User: The target is a response regulator from Mucilaginibacter.

Target sequence: MQESIFESDRFAMKKLIFIDDSPLDHFILKRILNKYNLAYEINCTANAEEVIGFLEKNRLNRALLPDVILLDIYMPEFNGWQFLEKVQRIYPNLSKPFKLYILSSSINPKDIDHAKQYNCVKSFVFKPITKEVLERLVDEEISEVK

Starting antibody Fv, numbered sequentially along each chain: VH: QVQLTESGPGLVAPSQSLSITCTVSGFSLTSYGVHWVRQPPGKGLEWLVVILADGFALYNSALKSRLSISKDNSKSQVFLKMNSLQTDDTAMYYCARFGPMQYWGQGTTLTVSS VL: DIELTQSPATLSVTPGDSVSLSCRASQSVSSNLHWYQQKSHESPRLLIKYASTLESGIPSRFSGSGSGTDFTLSINSVETEDFGMYFCQQMYGEHTTFGGGTKLEIK

In silico complex, binder last:
């Protein structure tokens, strides 16, 4: 049967990893995605090191690799810049590139300039995450896939 | 400019119900949720409930059986109802925009007295 | 629910002193902790968001630090307009909670 090809080609789910250690933020994000039927498969985690291991293990598996990473770089005891350095080293070896968005409570110009050194970082996103923010991420992903 | 304004009955008898309204401007209720917070005279702040942008509500566990919240997105209004009022429900009632509470209303006083 | 304990309950100081106010959470709230000032007959005013980010328009003598369970609001060289109540708030859990407050008063 070929009916699943139509759904796969037209409304393929994008994979989103949300790295954040707030259960409320995880809950809100999942509700927005479900309520507005946004085309993301989401994995929420507080463990950035496990994400690094996951990316390295699956670097050749396009179906398992994420399309988008949302990163709360400001989690406690978390060196977000060292994390981005690790991602930077593995990023060229991935069979599917992703876009990484840094979540922040405010924009610090030094952090914006620093983040430009990393190929994977697309931009900053302000907290709280809103429907409008997520709709833009979906729209950009749909457009760029073409 | 973001603005929130509470309106309510002022004085209510014990065992009756509270109905108060938060009217917002400067943002859409489909983009941001709204908290309700109360403060008894001379005491601290107590969070009551939040209604999220998608309409889902998270309630203070101790008060959940007496609280209900709803909204009308087109009128930019949030409605709080609290049943079975007692004298210790006497407080200033505030609404505030979801997120860190940068924007607060000026509050409306509720007195529960016979 | 996550309990927030503020200490001291009251802090009496002379203008020009530097002070620190403590907020402790019963479990980790990451950096999802905010600080508010409330003066008599006013609504609370956001000072610090996400533990350490100064809200726009707040004087730089205010600062926040900490993560996890232990948080501090510092005021460098207290001014007369700083007297009032200070509350911490966590938004980590589904149920937001406030601390009991610290009263900053003139000695």
């Amino acid at each position: 049967m070929q009916e699943s090809i139509f759904e796969s080609d037209r409304f393929a789910m994008k994979k989103l990893i949300f790295i954040d250690d707030s259960p409320l933020d995880h809950f809100i994000l999942k509700r927005i995605l479900n309520k507005y039927n946004l085309a993301y498969e989401i994995n929420c985690t507080a463990n950035a090191e496990e994400v690094i291991g996951f990316l390295e293990k699956n670097r050749l598996n396009r179906a398992l690799l994420p399309d988008v990473i949302l990163l709360d770089i400001y989690m406690p005891e978390f060196n977000g810049w060292q994390f981005l350095e690790k991602v930077q080293r593995i990023y060229p070896n991935l069979s599917k590139p992703f876009k990484l968005y840094i979540l922040s409570s405010s924009i610090n110009p030094k952090d914006i300039d620093h983040a430009k050194q990393y190929n994977c970082v697309k931009s900053f996103v302000f907290k709280p995450i809103t429907k409008e923010v997520l709709e833009r991420l979906v729209d950009e992903e749909i457009s760029e896939v073409k | 400019q973001v603005q929130l304004t509470e309106s309510g009955p002022g004085l209510v008898a014990p065992s009756q119900s509270l109905s108060i309204t938060c009217t917002v401007s400067g943002f859409s209720l489909t983009s941001y949720g709204v908290h309700w917070v109360r403060q008894p005279p001379g005491k601290g702040l107590e969070w009551l409930v939040v209604i999220l942008a998608d309409g889902f509500a998270l309630y203070n566990s101790a008060l959940k059986s007496r609280l209900s919240i709803s909204k009308d997105n087109s009128k930019s209004q949030v409605f709080l109802k609290m049943n079975s009022l007692q004298t210790d429900d006497t407080a200033m009632y505030y609404c505030a925009r979801f997120g860190p509470m940068q924007y607060w209303g000026q509050g409306t006083t509720l007195t529960v007295s016979s | 629910d996550i309990e927030l304990t503020q200490s001291p309950a009251t802090l009496s100081v002379t203008p020009g002193d530097s002070v620190s106010l403590s907020c402790r959470a019963s479990q980790s709230v990451s950096s999802n902790l905010h600080w508010y000032q409330q003066k008599s007959h006013e609504s609370p005013r956001l000072l610090i968001k996400y533990a350490s980010t100064l809200e726009s328009g707040i004087p730089s003598r205010f600062s926040g630090s900490g993560s996890g369970t232990d948080f501090t609001l510092s005021i460098n060289s207290v001014e007369t307009e700083d007297f009032g109540m200070y509350f911490c708030q966590q938004m980590y859990g589904e149920h937001t909670t406030f601390g009991g407050g610290t009263k900053l008063e003139i000695k």

Reply: All structures and binding outcomes here are computed, so they are plausible estimates rather than measurements.

User: Is light-chain T53S harmful or helpful?

Reply: Neither, by prediction. Serine keeps this CDR-L2 position's hydrogen bond to target Ser105, so threonine's methyl group seems dispensable. The starting design stays.

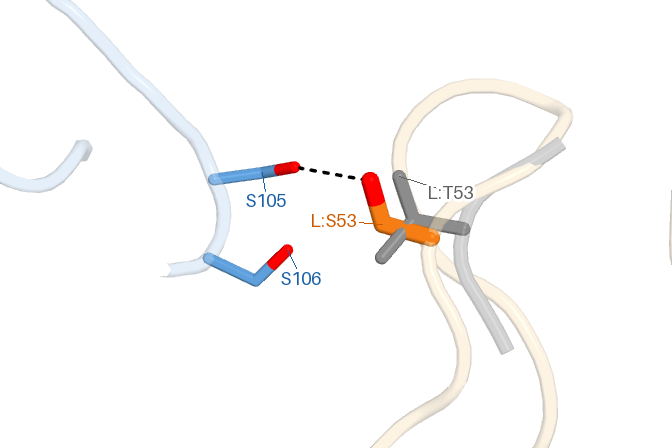
Light-chain T53S near target Ser105 and Ser106, with the old side chain gray, the new one orange and target residues blue. Here and below, any dashes link polar atoms that lie close in one sampled model; the description keeps to bonds found in a majority of the models.

User: I'm thinking about heavy-chain D54Q+F98V. Worth it?

Reply: Probably not; binding is predicted to fall sharply. Asp54 in CDR-H2 forms a salt bridge with target Arg31, while Phe98 in CDR-H3 rests against target Ile28 and Pro128. The candidate cannot be placed reliably, and the lost charge, the lost ring or both could be responsible.

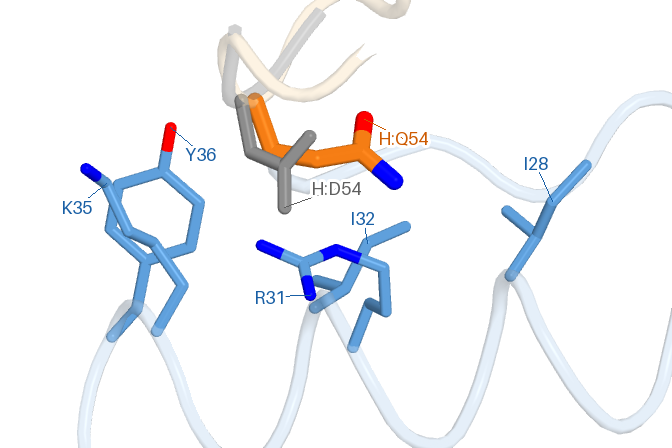
Heavy-chain D54Q, overlaid on the earlier pose, near target Arg31 and Lys35.

User: Does heavy-chain D54S + light-chain S30W undermine what the best design so far does well?

Reply: Yes, severely, in the prediction. The acid facing target Arg31 goes again, and bulky tryptophan replaces a CDR-L1 serine that hydrogen-bonds to target Asp21. No dependable binding arrangement emerges, so crowding is only a guess.

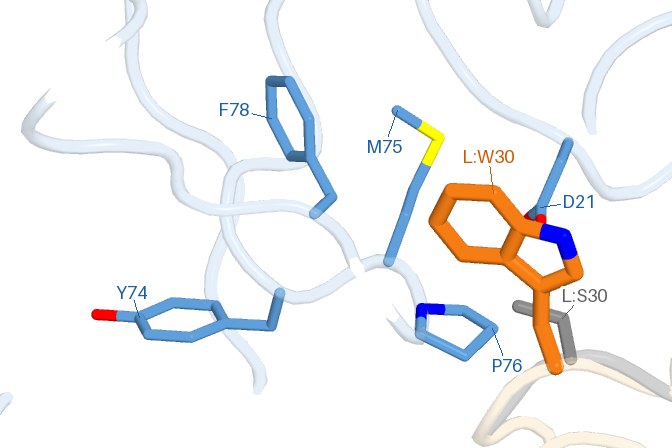
Light-chain S30W, overlaid on the earlier pose, near target Asp21 and Pro76.

User: Heavy-chain L58Q + light-chain Y92D: good idea or bad idea?

Reply: Bad idea; predicted binding drops steeply. Leu58 in CDR-H2 only grazes the target, but Tyr92 in CDR-L3 lies along target Asp21, Ser22 and Pro23 and hydrogen-bonds to the Asp21 backbone. Aspartate may sacrifice that packing and repel the nearby acid, though the new contacts are uncertain.

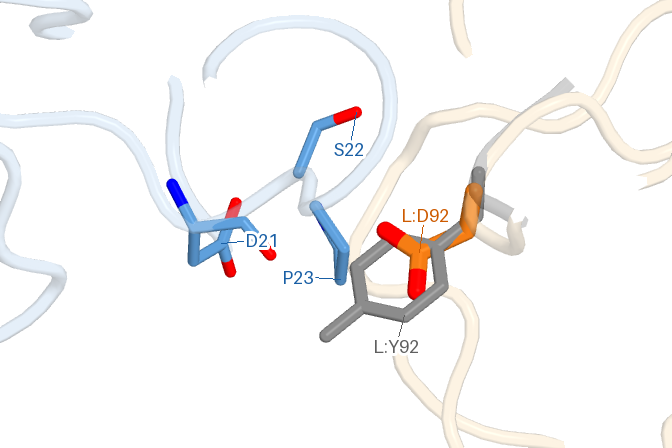
Light-chain Y92D, overlaid on the earlier pose, near target Asp21, Ser22 and Pro23.

User: Does light-chain S30M+Y92V make the binder stickier?

Reply: No, it is predicted to be far less sticky. Both mutations remove hydroxyls that bond to target Asp21, and greasy replacements plausibly suit this polar spot poorly. The candidate has no trustworthy placement, and neither mutation can be blamed alone.

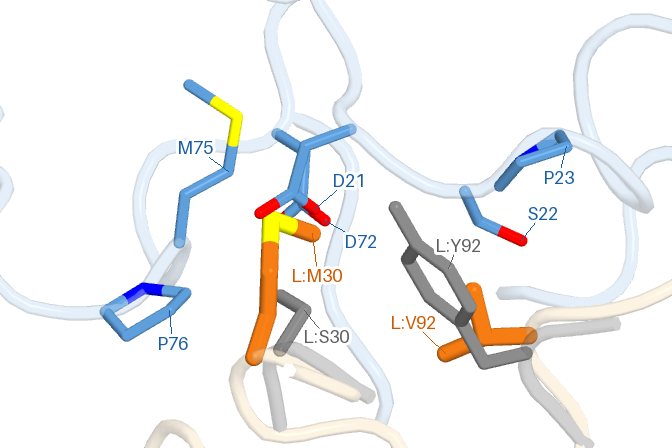
Light-chain S30M+Y92V, overlaid on the earlier pose, near target Asp21, Pro23 and Pro76.

User: Is heavy-chain D54Y harmful or helpful?

Reply: Very harmful, the prediction suggests. Aspartate pairs with target Arg31 and lies against Lys35, whereas tyrosine yields no convincing complex. This single mutation suggests that the basic patch prefers a negative partner, consistent with the glutamine and serine candidates.

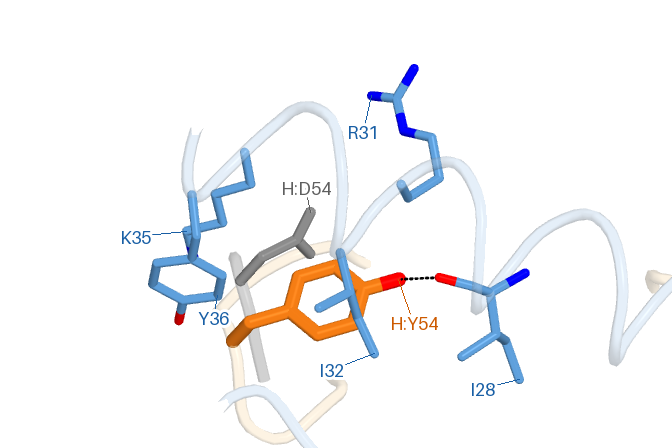
Heavy-chain D54Y near target Arg31 and Lys35.

User: Would heavy-chain S31Y be worth it?

Reply: Probably not; a large loss of binding is predicted. This CDR-H1 serine hydrogen-bonds to target Glu132. A big ring may fit poorly there, but the candidate's position is too uncertain to tell.

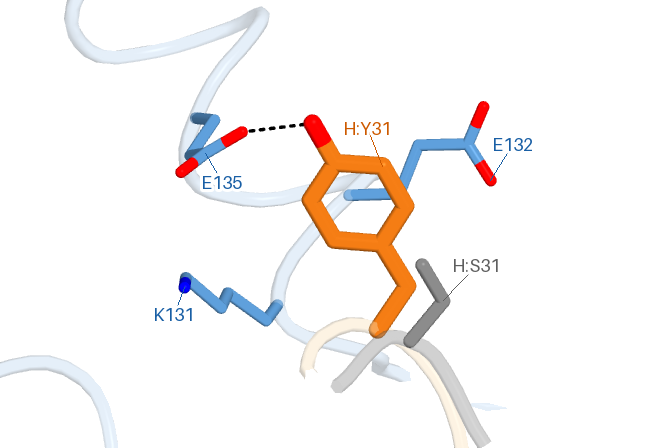
Heavy-chain S31Y near target Lys131 and Glu132.

User: Does heavy-chain A53Q + light-chain N32Y undermine the best design so far?

Reply: No, it is predicted to build on it. Both original residues merely brush the target. Gln53 in CDR-H2 now reaches target Ile32 and hydrogen-bonds to the Lys131 backbone, while its own backbone bonds to target Tyr36. Tyr32 in CDR-L1 hydrogen-bonds to target Asp20, Asp21, Asp72 and Lys127. Longer side chains with polar tips apparently bridge gaps, though their shares of the gain are unknown. Both carry forward.

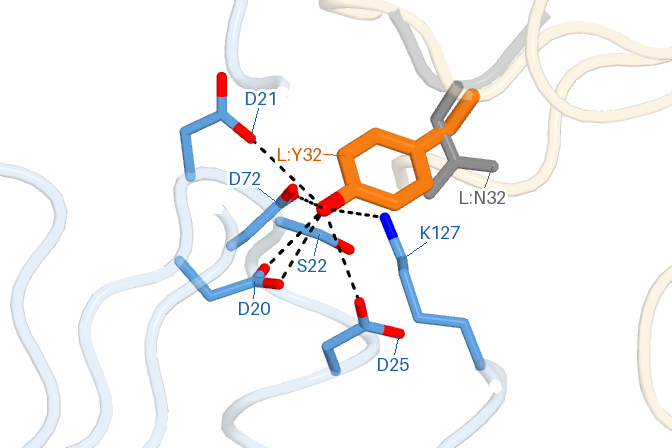
Light-chain N32Y near target Asp20, Asp21, Asp72 and Lys127.

User: Heavy-chain S31N+F56Y: good idea or bad idea?

Reply: Good idea; computed affinity rises. Asn31 lies against target Glu132 and bonds to its backbone, while Tyr56 in CDR-H2 keeps phenylalanine's packing against target Phe27 and Arg31. The amide may fit more snugly than serine, but either mutation could contribute. Both are kept.

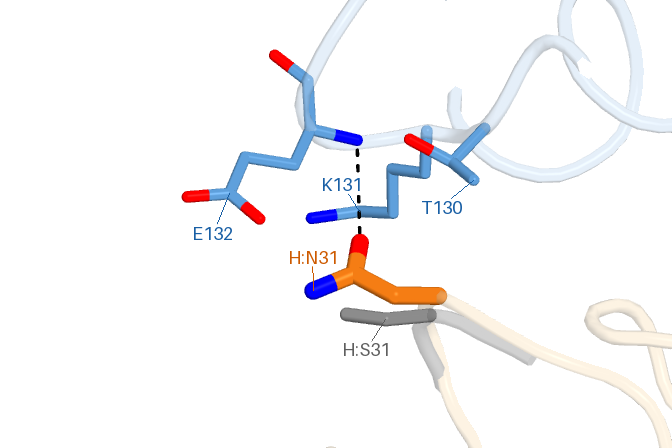
Heavy-chain S31N near target Thr130, Lys131 and Glu132.

User: Does light-chain G93P make the binder stickier?

Reply: No, much less sticky, as modelled. Glycine in CDR-L3 hardly reaches target Leu24; proline meets target Pro23 and has a backbone hydrogen bond with Leu24. Packing grows elsewhere too, although heavy-chain Gln53 loses its bond to target Tyr36. These contacts do not explain so large a drop; proline may strain the loop.

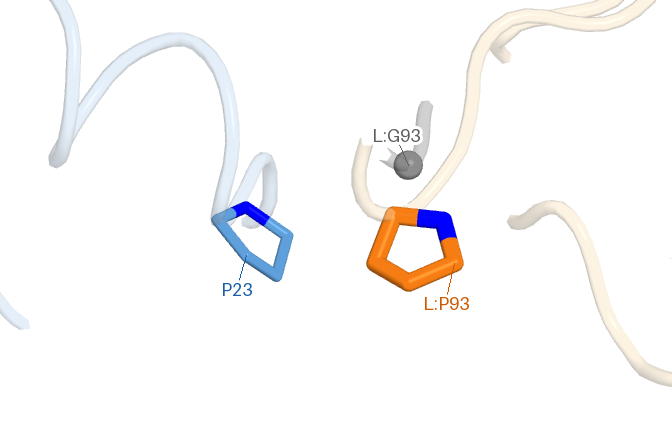
Light-chain G93P near target Pro23.

User: Is heavy-chain N31Y harmful or helpful?

Reply: Harmful, going by the prediction. Tyrosine rests on target Thr130 and Glu132 but gives up asparagine's bond to the Glu132 backbone. Bonds from heavy-chain Gln53 to target Lys131 and light-chain Tyr32 to target Asp72 also disappear. Again, a compact polar residue seems better suited.

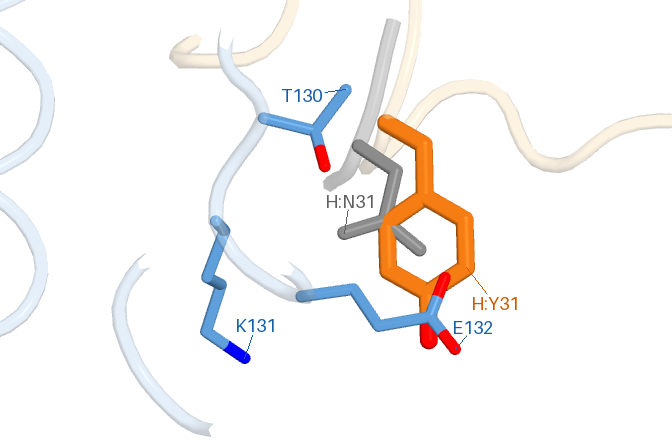
Heavy-chain N31Y near target Thr130 and Glu132.

User: What about heavy-chain L58V + light-chain Y50V? Worth it?

Reply: Probably not; binding is expected to weaken greatly. Tyr50 in CDR-L2 covers target Ser105 and Lys127, whereas valine only skims Ser105, and light-chain Thr53 loses its hold on that serine. Val58 gives up only marginal contacts. The missing ring is the likelier cause, though it is not tested alone.

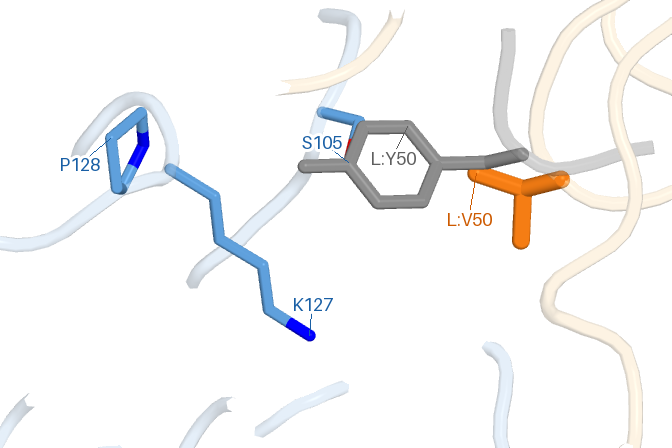
Light-chain Y50V near target Ser105 and Lys127.

User: Does light-chain T53V undermine the best design so far?

Reply: No, predicted binding keeps pace. Valine has threonine's shape without its hydroxyl, so the hydrogen bond to target Ser105 gives way to faint contact with Ser105 and Ser106. That bond appears to matter little. Threonine stays.

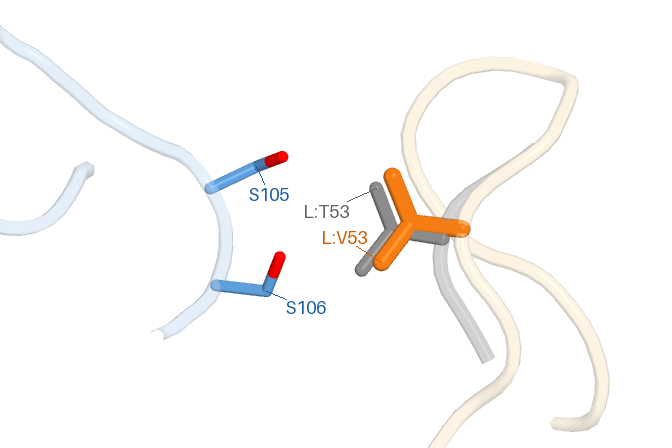
Light-chain T53V near target Ser105 and Ser106.

User: Heavy-chain Q53A+Y56F: good idea or bad idea?

Reply: Bad idea; modelled binding falls a long way. Both positions revert to their starting residues. Phe56 still meets target Phe27 and Arg31, but Ala53 loses the packing on target Ile32 and the bonds to Tyr36 and Lys131. That points toward glutamine's reach, without excluding a role for the tyrosine hydroxyl.

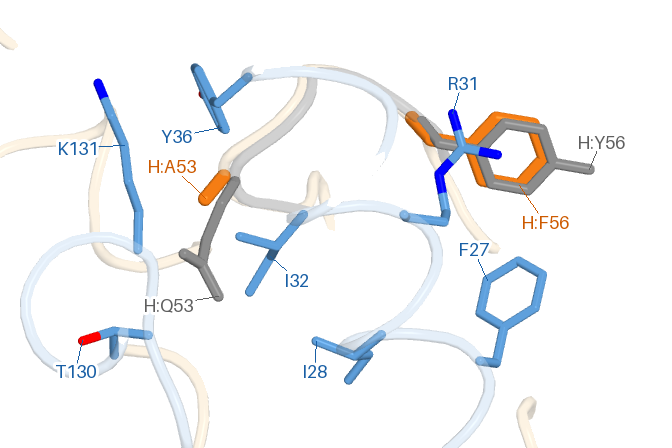
Heavy-chain Q53A+Y56F near target Phe27, Arg31, Ile32, Tyr36 and Lys131.

User: Does light-chain S31Y make the binder stickier?

Reply: Yes, it is predicted to be stickier. Serine in CDR-L1 touches target Pro76; tyrosine keeps that contact and hydrogen-bonds to target Asp72 and Lys127. Light-chain Tyr32 gives up its bond to Asp72, and light-chain Tyr92 its packing on target Ser22, but another ring reaching the charged cluster seems to outweigh this. The mutation is kept.

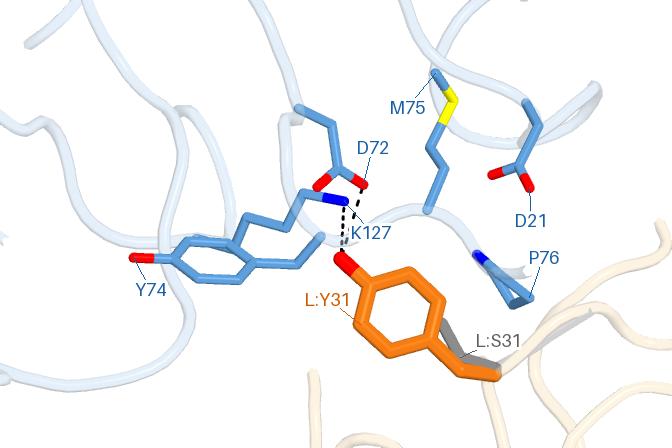
Light-chain S31Y near target Asp72, Pro76 and Lys127.

User: Which design is best overall?

Reply: The one with heavy-chain S31N+A53Q+F56Y and light-chain S31Y+N32Y. It is predicted to bind far better than the start, with a confidently modelled interface.

Final sequence: VH: QVQLTESGPGLVAPSQSLSITCTVSGFSLTNYGVHWVRQPPGKGLEWLVVILQDGYALYNSALKSRLSISKDNSKSQVFLKMNSLQTDDTAMYYCARFGPMQYWGQGTTLTVSS VL: DIELTQSPATLSVTPGDSVSLSCRASQSVSYYLHWYQQKSHESPRLLIKYASTLESGIPSRFSGSGSGTDFTLSINSVETEDFGMYFCQQMYGEHTTFGGGTKLEIK

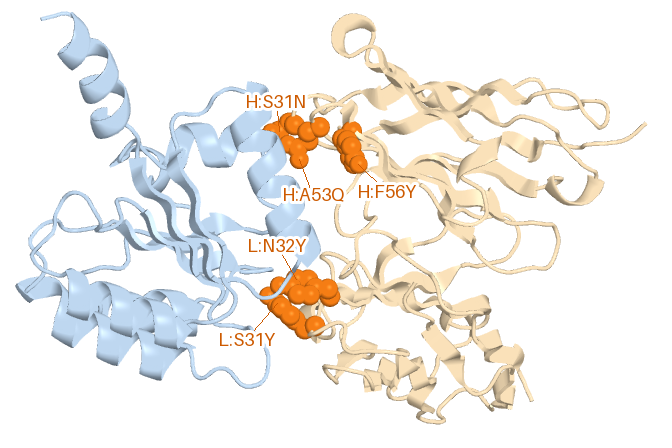
The final complex, with the target pale blue, the binder pale orange and side chains that differ from the start as orange spheres.

User: What does this target want from a binder?

Reply: The predictions favor tyrosines at light-chain 31 and 32, offering hydroxyls to the cluster of target Asp20, Asp21, Asp72 and Lys127. Around them, they favor keeping light-chain Ser30, Tyr50 and Tyr92, although that evidence comes from paired mutations. Light-chain 53 tolerates serine or valine.

Along the target's helical surface, they favor an acid at heavy-chain 54 facing Arg31, a long polar glutamine at heavy-chain 53, and aromatics at heavy-chain 56 and 98 against target Phe27 and Ile28. Heavy-chain 31 suits a compact hydrogen-bonding residue near target Glu132.

They argue against tyrosine at heavy-chain 31, proline at light-chain 93, removing the charge at heavy-chain 54 and shrinking the interface aromatics. Added contacts alone do not ensure better predicted binding.